Mutational analysis of a nanobody designed against a Phascolarctobacterium histidine kinase

The starting design was a 119-residue nanobody (VHH) set against a helix, a loop and neighbouring strands of a Phascolarctobacterium histidine kinase, possibly a single domain of that protein. All structures and binding outcomes described here were computed, not measured. Residues are numbered sequentially along each chain, without an antibody numbering scheme.

Target sequence: MTEKVKETKVLDMEQKRADKIDKMQQFLTDNKIDCFDVQKIEDERHTTIFRSRMEVKGQILPMAVLMDDSVYIILQVQIAPQVIPEAKLPELAAAINNMNNNVRPFKFTVSEKGDFMLNACITAENNTFNPVLLNAIIGEALKFLEAQYSNIMEAIWKK

Starting nanobody: QVQLVESGGGLVQAGGSLRLSCAASGISVSRMSGGWYRQAPGKERELVAGIFAVDGNTYYADSVKGRFTISRDNAKNTVYLQMNSLKPEDTAVYYCAARIYRSDEAQYWGQGTQVTVSS

The target's helical Trp157 lay among the nanobody's Ser33, Tyr37, Leu47, Phe52 and Arg99. In CDR2, Phe52, Val54 and Asp55 covered the target from Ala80 to Val83, Asn57 and Thr58 hydrogen-bonded to the target strand at Ile60 and Gln59, and Tyr59 rested on the target helix. In CDR3, Arg99 hydrogen-bonded to the target backbone and Tyr101 reached the target's Lys113. Each round was compared with the current lead, initially this design.

Round 1. The CDR1 mutation G35E made predicted binding weaker. Gly35 had only grazed the target's Trp157, and the variant could not be placed with confidence. A charged side chain was probably hard to accommodate so near the indole ring.

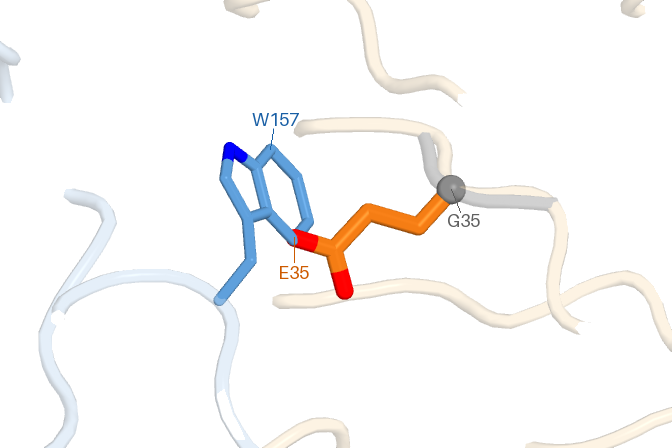
G35E near the target's Trp157, overlaid on the earlier pose, with the old side chain gray, the new one orange and target residues blue. These views use one predicted model apiece and draw its polar contacts as dashes; the text goes by what most predictions agree on, which may be fewer bonds.

Round 2. With Y59L in CDR2, predicted affinity was lower. Tyr59 had lain against the target's Ser150 and Met153, whereas the leucine variant had no dependable pose. Leucine is hydrophobic, but may lack the reach and flat face needed to cover this part of the helix.

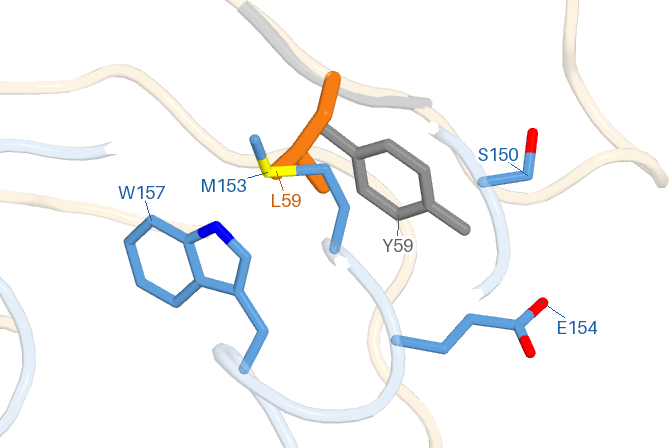
Y59L overlaid on the earlier pose, with the target's Ser150, Met153, Glu154 and Trp157.

Round 3. G34A, in CDR1, was expected to give a much stronger binder and became the current lead. Both glycine and alanine made only marginal contact with the target's Trp157, so the contacts did not explain the gain. Alanine restricts backbone motion and may have steadied the segment facing the tryptophan.

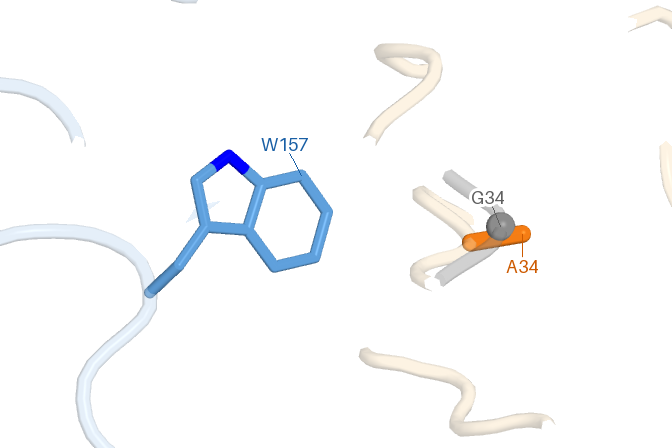
G34A beside the target's Trp157.

Round 4. After the CDR3 mutation Q107P, predicted binding was much weaker. Gln107 had brushed the target's Trp157 and Lys159, and no reliable pose emerged with proline. Proline removes a backbone NH and constrains the chain, which could have distorted the base of CDR3.

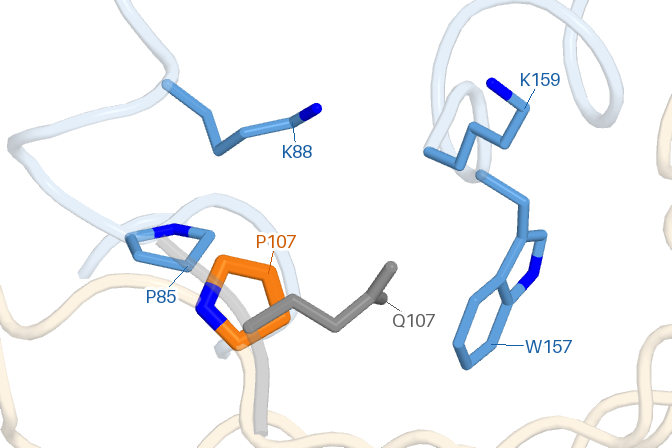
Q107P overlaid on the earlier pose, with the target's Pro85, Lys88, Trp157 and Lys159.

Round 5. Combining A53Y in CDR2 with A106W in CDR3 gave much lower predicted affinity. Ala53 had just reached the target's Pro81, and Ala106 had rested on its Lys88. The variant's placement was uncertain. Either large ring might have crowded the interface, but their effects could not be separated.

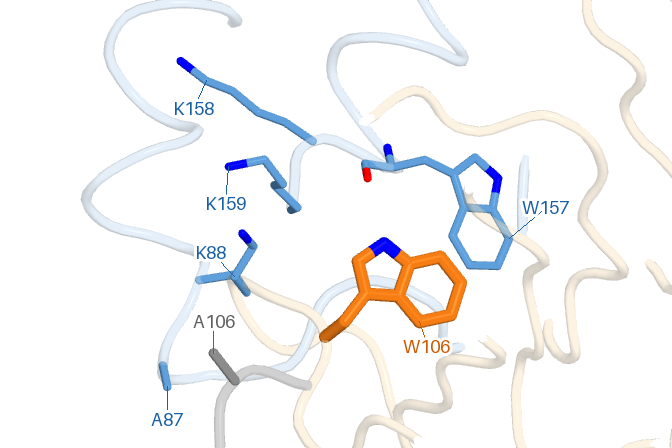
A106W overlaid on the earlier pose, with the target's Ala87, Lys88 and Trp157 to Lys159.

Round 6. The CDR1 mutation S33N was expected to yield a weaker binder. Asparagine kept serine's contacts with the target's Val83 and Trp157 and added a hydrogen bond to the backbone of its Gln82. However, the nanobody's Phe52 lost the target's Pro81, and its Arg99 no longer packed against the target's Val83. In this setting, the new bond apparently did not offset the disturbed packing.

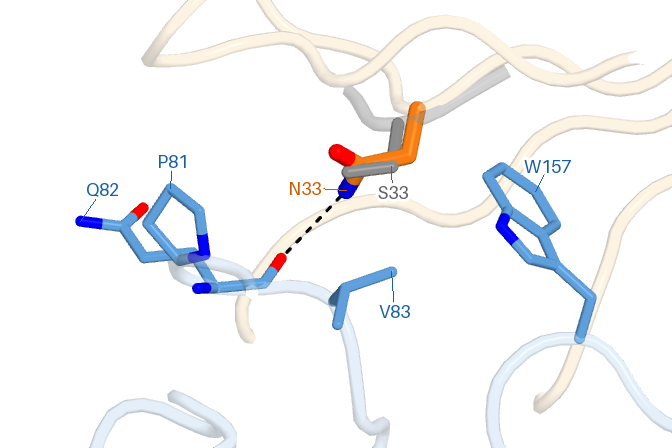
S33N with the target's Pro81, Gln82, Val83 and Trp157.

Round 7. S33D, at the same position, made predicted binding much weaker. Unlike neutral serine and asparagine, aspartate gave no trustworthy pose. A carboxylate is costly to strip of water, and probably suited the target's nonpolar Val83 and Trp157 poorly.

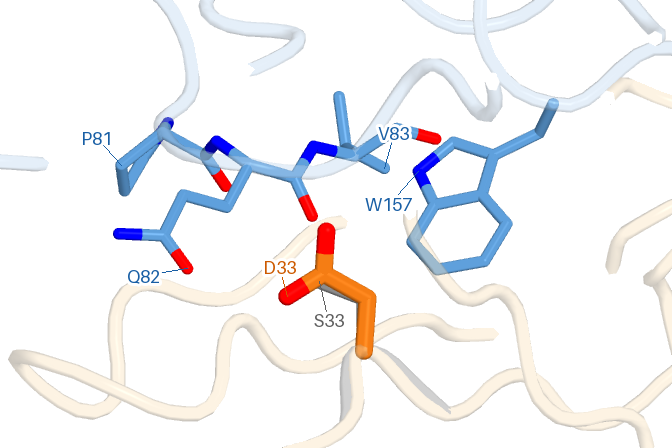
S33D overlaid on the earlier pose, with the target's Pro81, Gln82, Val83 and Trp157.

Round 8. Predicted affinity was much lower with N57D in CDR2. Asn57 had leaned on the target's Gln59 and hydrogen-bonded to the backbone of its Ile60, but the variant could not be positioned reliably. Aspartate has nearly the same shape, suggesting that the added charge or the loss of the amide's hydrogen-bond donor was responsible.

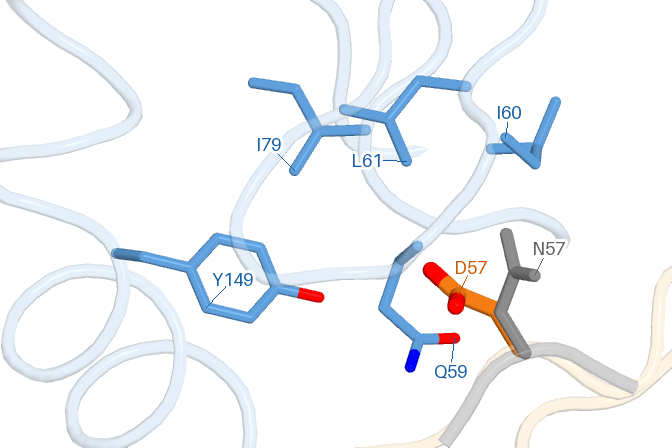
N57D overlaid on the earlier pose, with the target's Gln59, Ile60, Leu61, Ile79 and Tyr149.

Round 9. The CDR2 pair A53P and V54T was expected to produce a much weaker binder. Pro53 took up packing against the target's Pro81 and Gln82, previously supplied by Val54, while Thr54 made no lasting contact. The nanobody's Tyr101 gained the target's Gly114, but its Asp55 and Tyr59 lost the target's Pro81 and Ser150, respectively. This suggested a shifted CDR2, though neither mutation was tested alone.

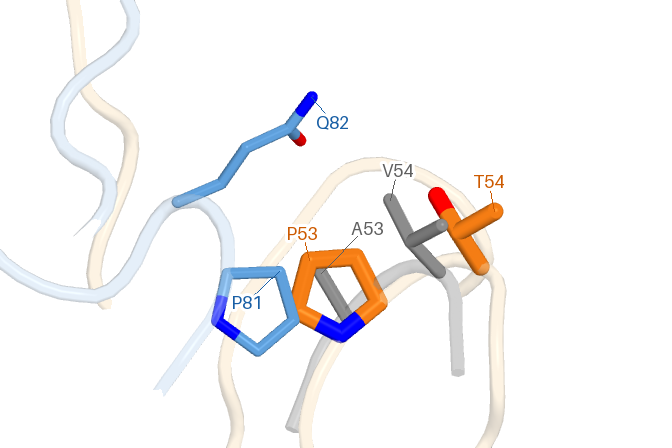
V54T and A53P beside the target's Pro81 and Gln82.

Round 10. With S28T in CDR1 and R99L in CDR3, predicted binding was much weaker, and the pose was uncertain. Ser28 had made no persistent target contact. Arg99 had packed against the target's Val83, Pro85 and Trp157 and hydrogen-bonded to the backbone of its Val83, Ile156, Trp157 and Lys158. Leucine's side chain cannot form such bonds, which may have mattered in this background, but a contribution from S28T was not excluded.

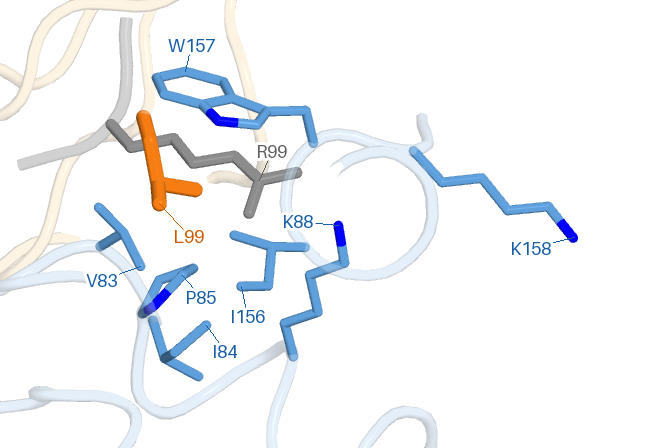
R99L with the target's Val83 to Pro85, Lys88 and Ile156 to Lys158.

Round 11. G35A in CDR1 together with Y59I in CDR2 led to much lower predicted affinity. In the current lead, Gly35 skimmed the target's Trp157 and Tyr59 covered its Tyr149, Ser150 and Met153. The variant had no well-defined placement. As in round 2, an aliphatic residue may have replaced the ring poorly, although the added methyl at position 35 could also have contributed.

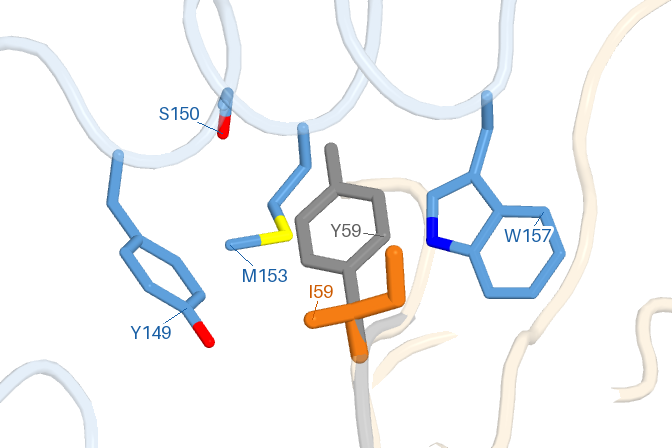
Y59I overlaid on the earlier pose, with the target's Tyr149, Ser150, Met153 and Trp157.

Round 12. A variant carrying G35E and N57Y was expected to be a much weaker binder, and again lacked a reliable pose. It put a charge near the target's Trp157 and replaced the amide that bonded to the target's Ile60 with a bulky ring. G35E had already been unfavorable in the starting design, so the share due to Tyr57 remained unclear.

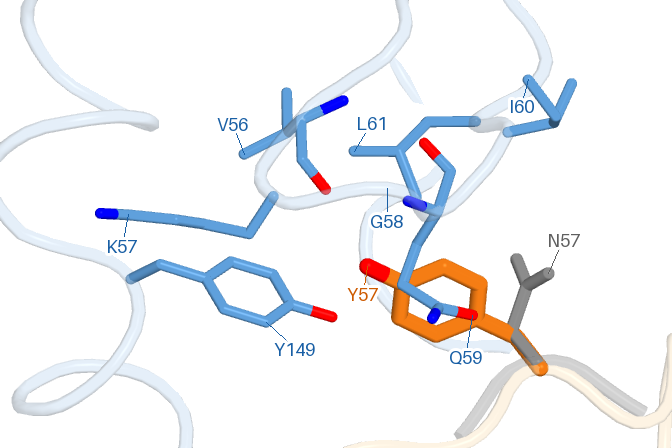
N57Y overlaid on the earlier pose, with the target's Val56 to Leu61 and Tyr149.

Round 13. F52M and A53Y, both in CDR2, made predicted binding much weaker. Phe52 had bridged the target's loop and helix, contacting Ala80, Pro81, Val83, Met153 and Trp157, while Ala53 sat at the edge of the target's Pro81. No convincing pose was obtained. Flexible methionine may have filled this hydrophobic patch less well, but Tyr53, also present in round 5, was an equally possible cause.

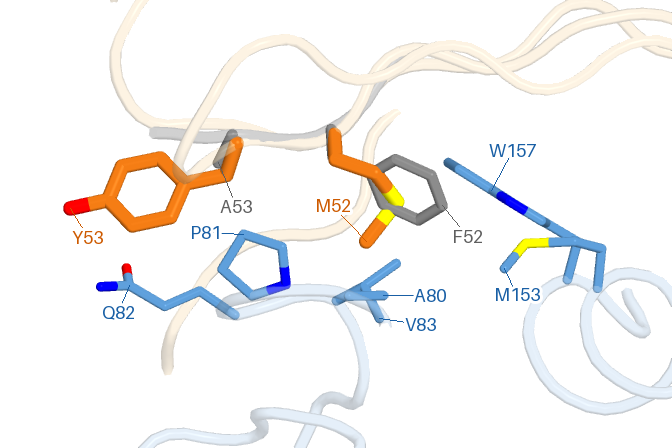
F52M and A53Y overlaid on the earlier pose, with the target's Ala80 to Val83, Met153 and Trp157.

Round 14. With Y101P and D104S in CDR3, predicted affinity was higher, and both mutations entered the current lead alongside G34A. Tyr101 had contacted the target's Glu112 and Lys113, hydrogen-bonding to the Glu112 backbone; Pro101 instead lay against the target's Gln82. Ser104 lightly touched the target's Ala87, where Asp104 had made no stable contact. The nanobody's Ser103 gained a backbone-to-backbone hydrogen bond with the target's Glu86, while its Ser33 and Arg99 lost the target's Trp157 and Pro85, respectively. Proline's rigidity or the removal of a negative charge near that glutamate may have helped CDR3 settle, but neither was isolated.

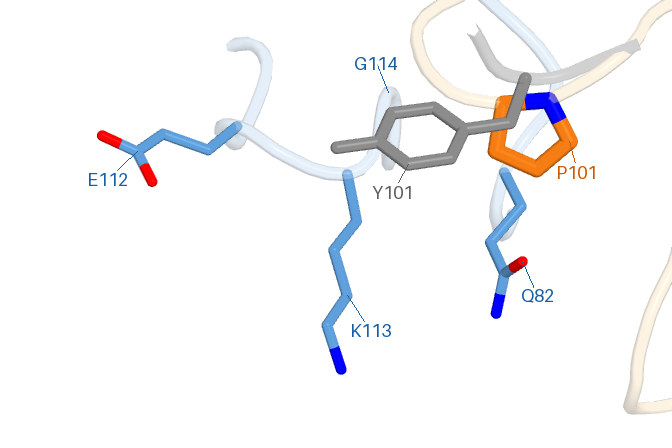
Y101P with the target's Gln82, Glu112, Lys113 and Gly114.

Round 15. S33N combined with R99L was expected to give a stronger binder, and this variant became the current lead. Asn33 hydrogen-bonded to the backbone of the target's Gln82, kept its Val83 and regained its Trp157. Leu99 traded arginine's hydrogen bonds for packing against the target's Pro85, Ile156 and Trp157, and removed a positive charge near its Lys88. The nanobody's Ala106 gained the target's Ala87, and its Gln107 bonded to the target's Trp157 backbone. Contacts from the nanobody's Tyr37, Phe52 and Ser103 to the target's Lys159, Pro81 and Glu86, respectively, were lost. Both mutations had appeared in unfavorable variants (rounds 6 and 10), so their benefit may have depended on each other, on the altered CDR3 or, for R99L, on the absence of S28T.

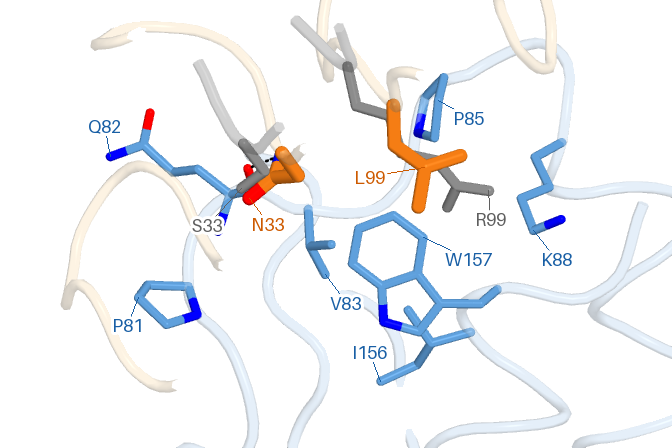
R99L and S33N with the target's Pro81 to Val83, Pro85, Lys88, Ile156 and Trp157.

Round 16. L99V, in CDR3, made predicted binding much weaker. Valine retained the target's Pro85 and Trp157 but no longer reached its Ile156, and the nanobody's Ala106 lost the target's Ala87 and Lys88. The shorter, beta-branched side chain probably underfilled the site and loosened the adjoining loop.

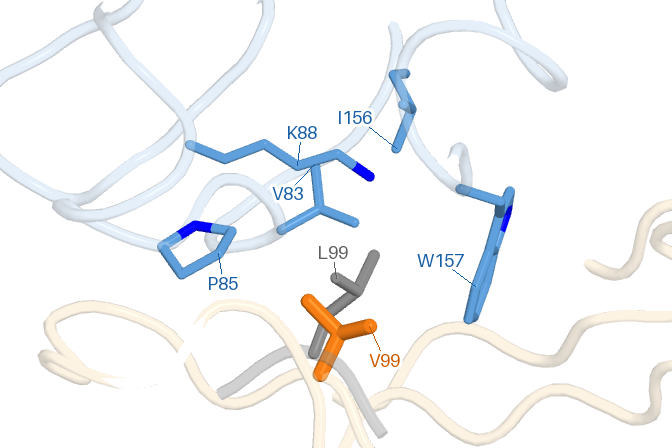
L99V with the target's Val83, Pro85, Lys88, Ile156 and Trp157.

The best design was that of round 15, carrying S33N, G34A, R99L, Y101P and D104S. Its predicted binding was much stronger than that of the starting design, although the modelled interface was only moderately confident.

Final nanobody: QVQLVESGGGLVQAGGSLRLSCAASGISVSRMNAGWYRQAPGKERELVAGIFAVDGNTYYADSVKGRFTISRDNAKNTVYLQMNSLKPEDTAVYYCAALIPRSSEAQYWGQGTQVTVSS

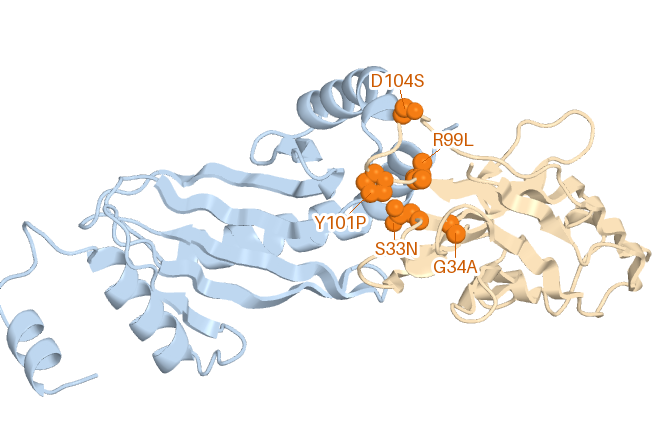
The final complex, with the target pale blue, the nanobody pale orange and side chains that differ from the start as orange spheres.

Overall, the predictions favored a binder that surrounded the target's Trp157 and covered the adjacent Pro81 to Pro85 loop. In the nanobody, Leu47 and Phe52 supplied hydrophobic packing, while Tyr37 and Gln107 hydrogen-bonded to the tryptophan's backbone. Along the flank, the predictions favored an aromatic residue at nanobody position 59 for the target helix and a neutral amide at 57 for the target strand. Alanine was strongly preferred to glycine at 34. Leucine at 99, long enough to reach the target's Ile156, was favored together with asparagine at 33 in a design already carrying Pro101 and Ser104.

The predictions argued against acidic residues at nanobody positions 33, 35 and 57, leucine at 59, valine at 99 and proline at 107. Large rings at 53 and 106, and replacement of Phe52 or Val54, were disfavored only in paired mutations, so the evidence against each was less direct.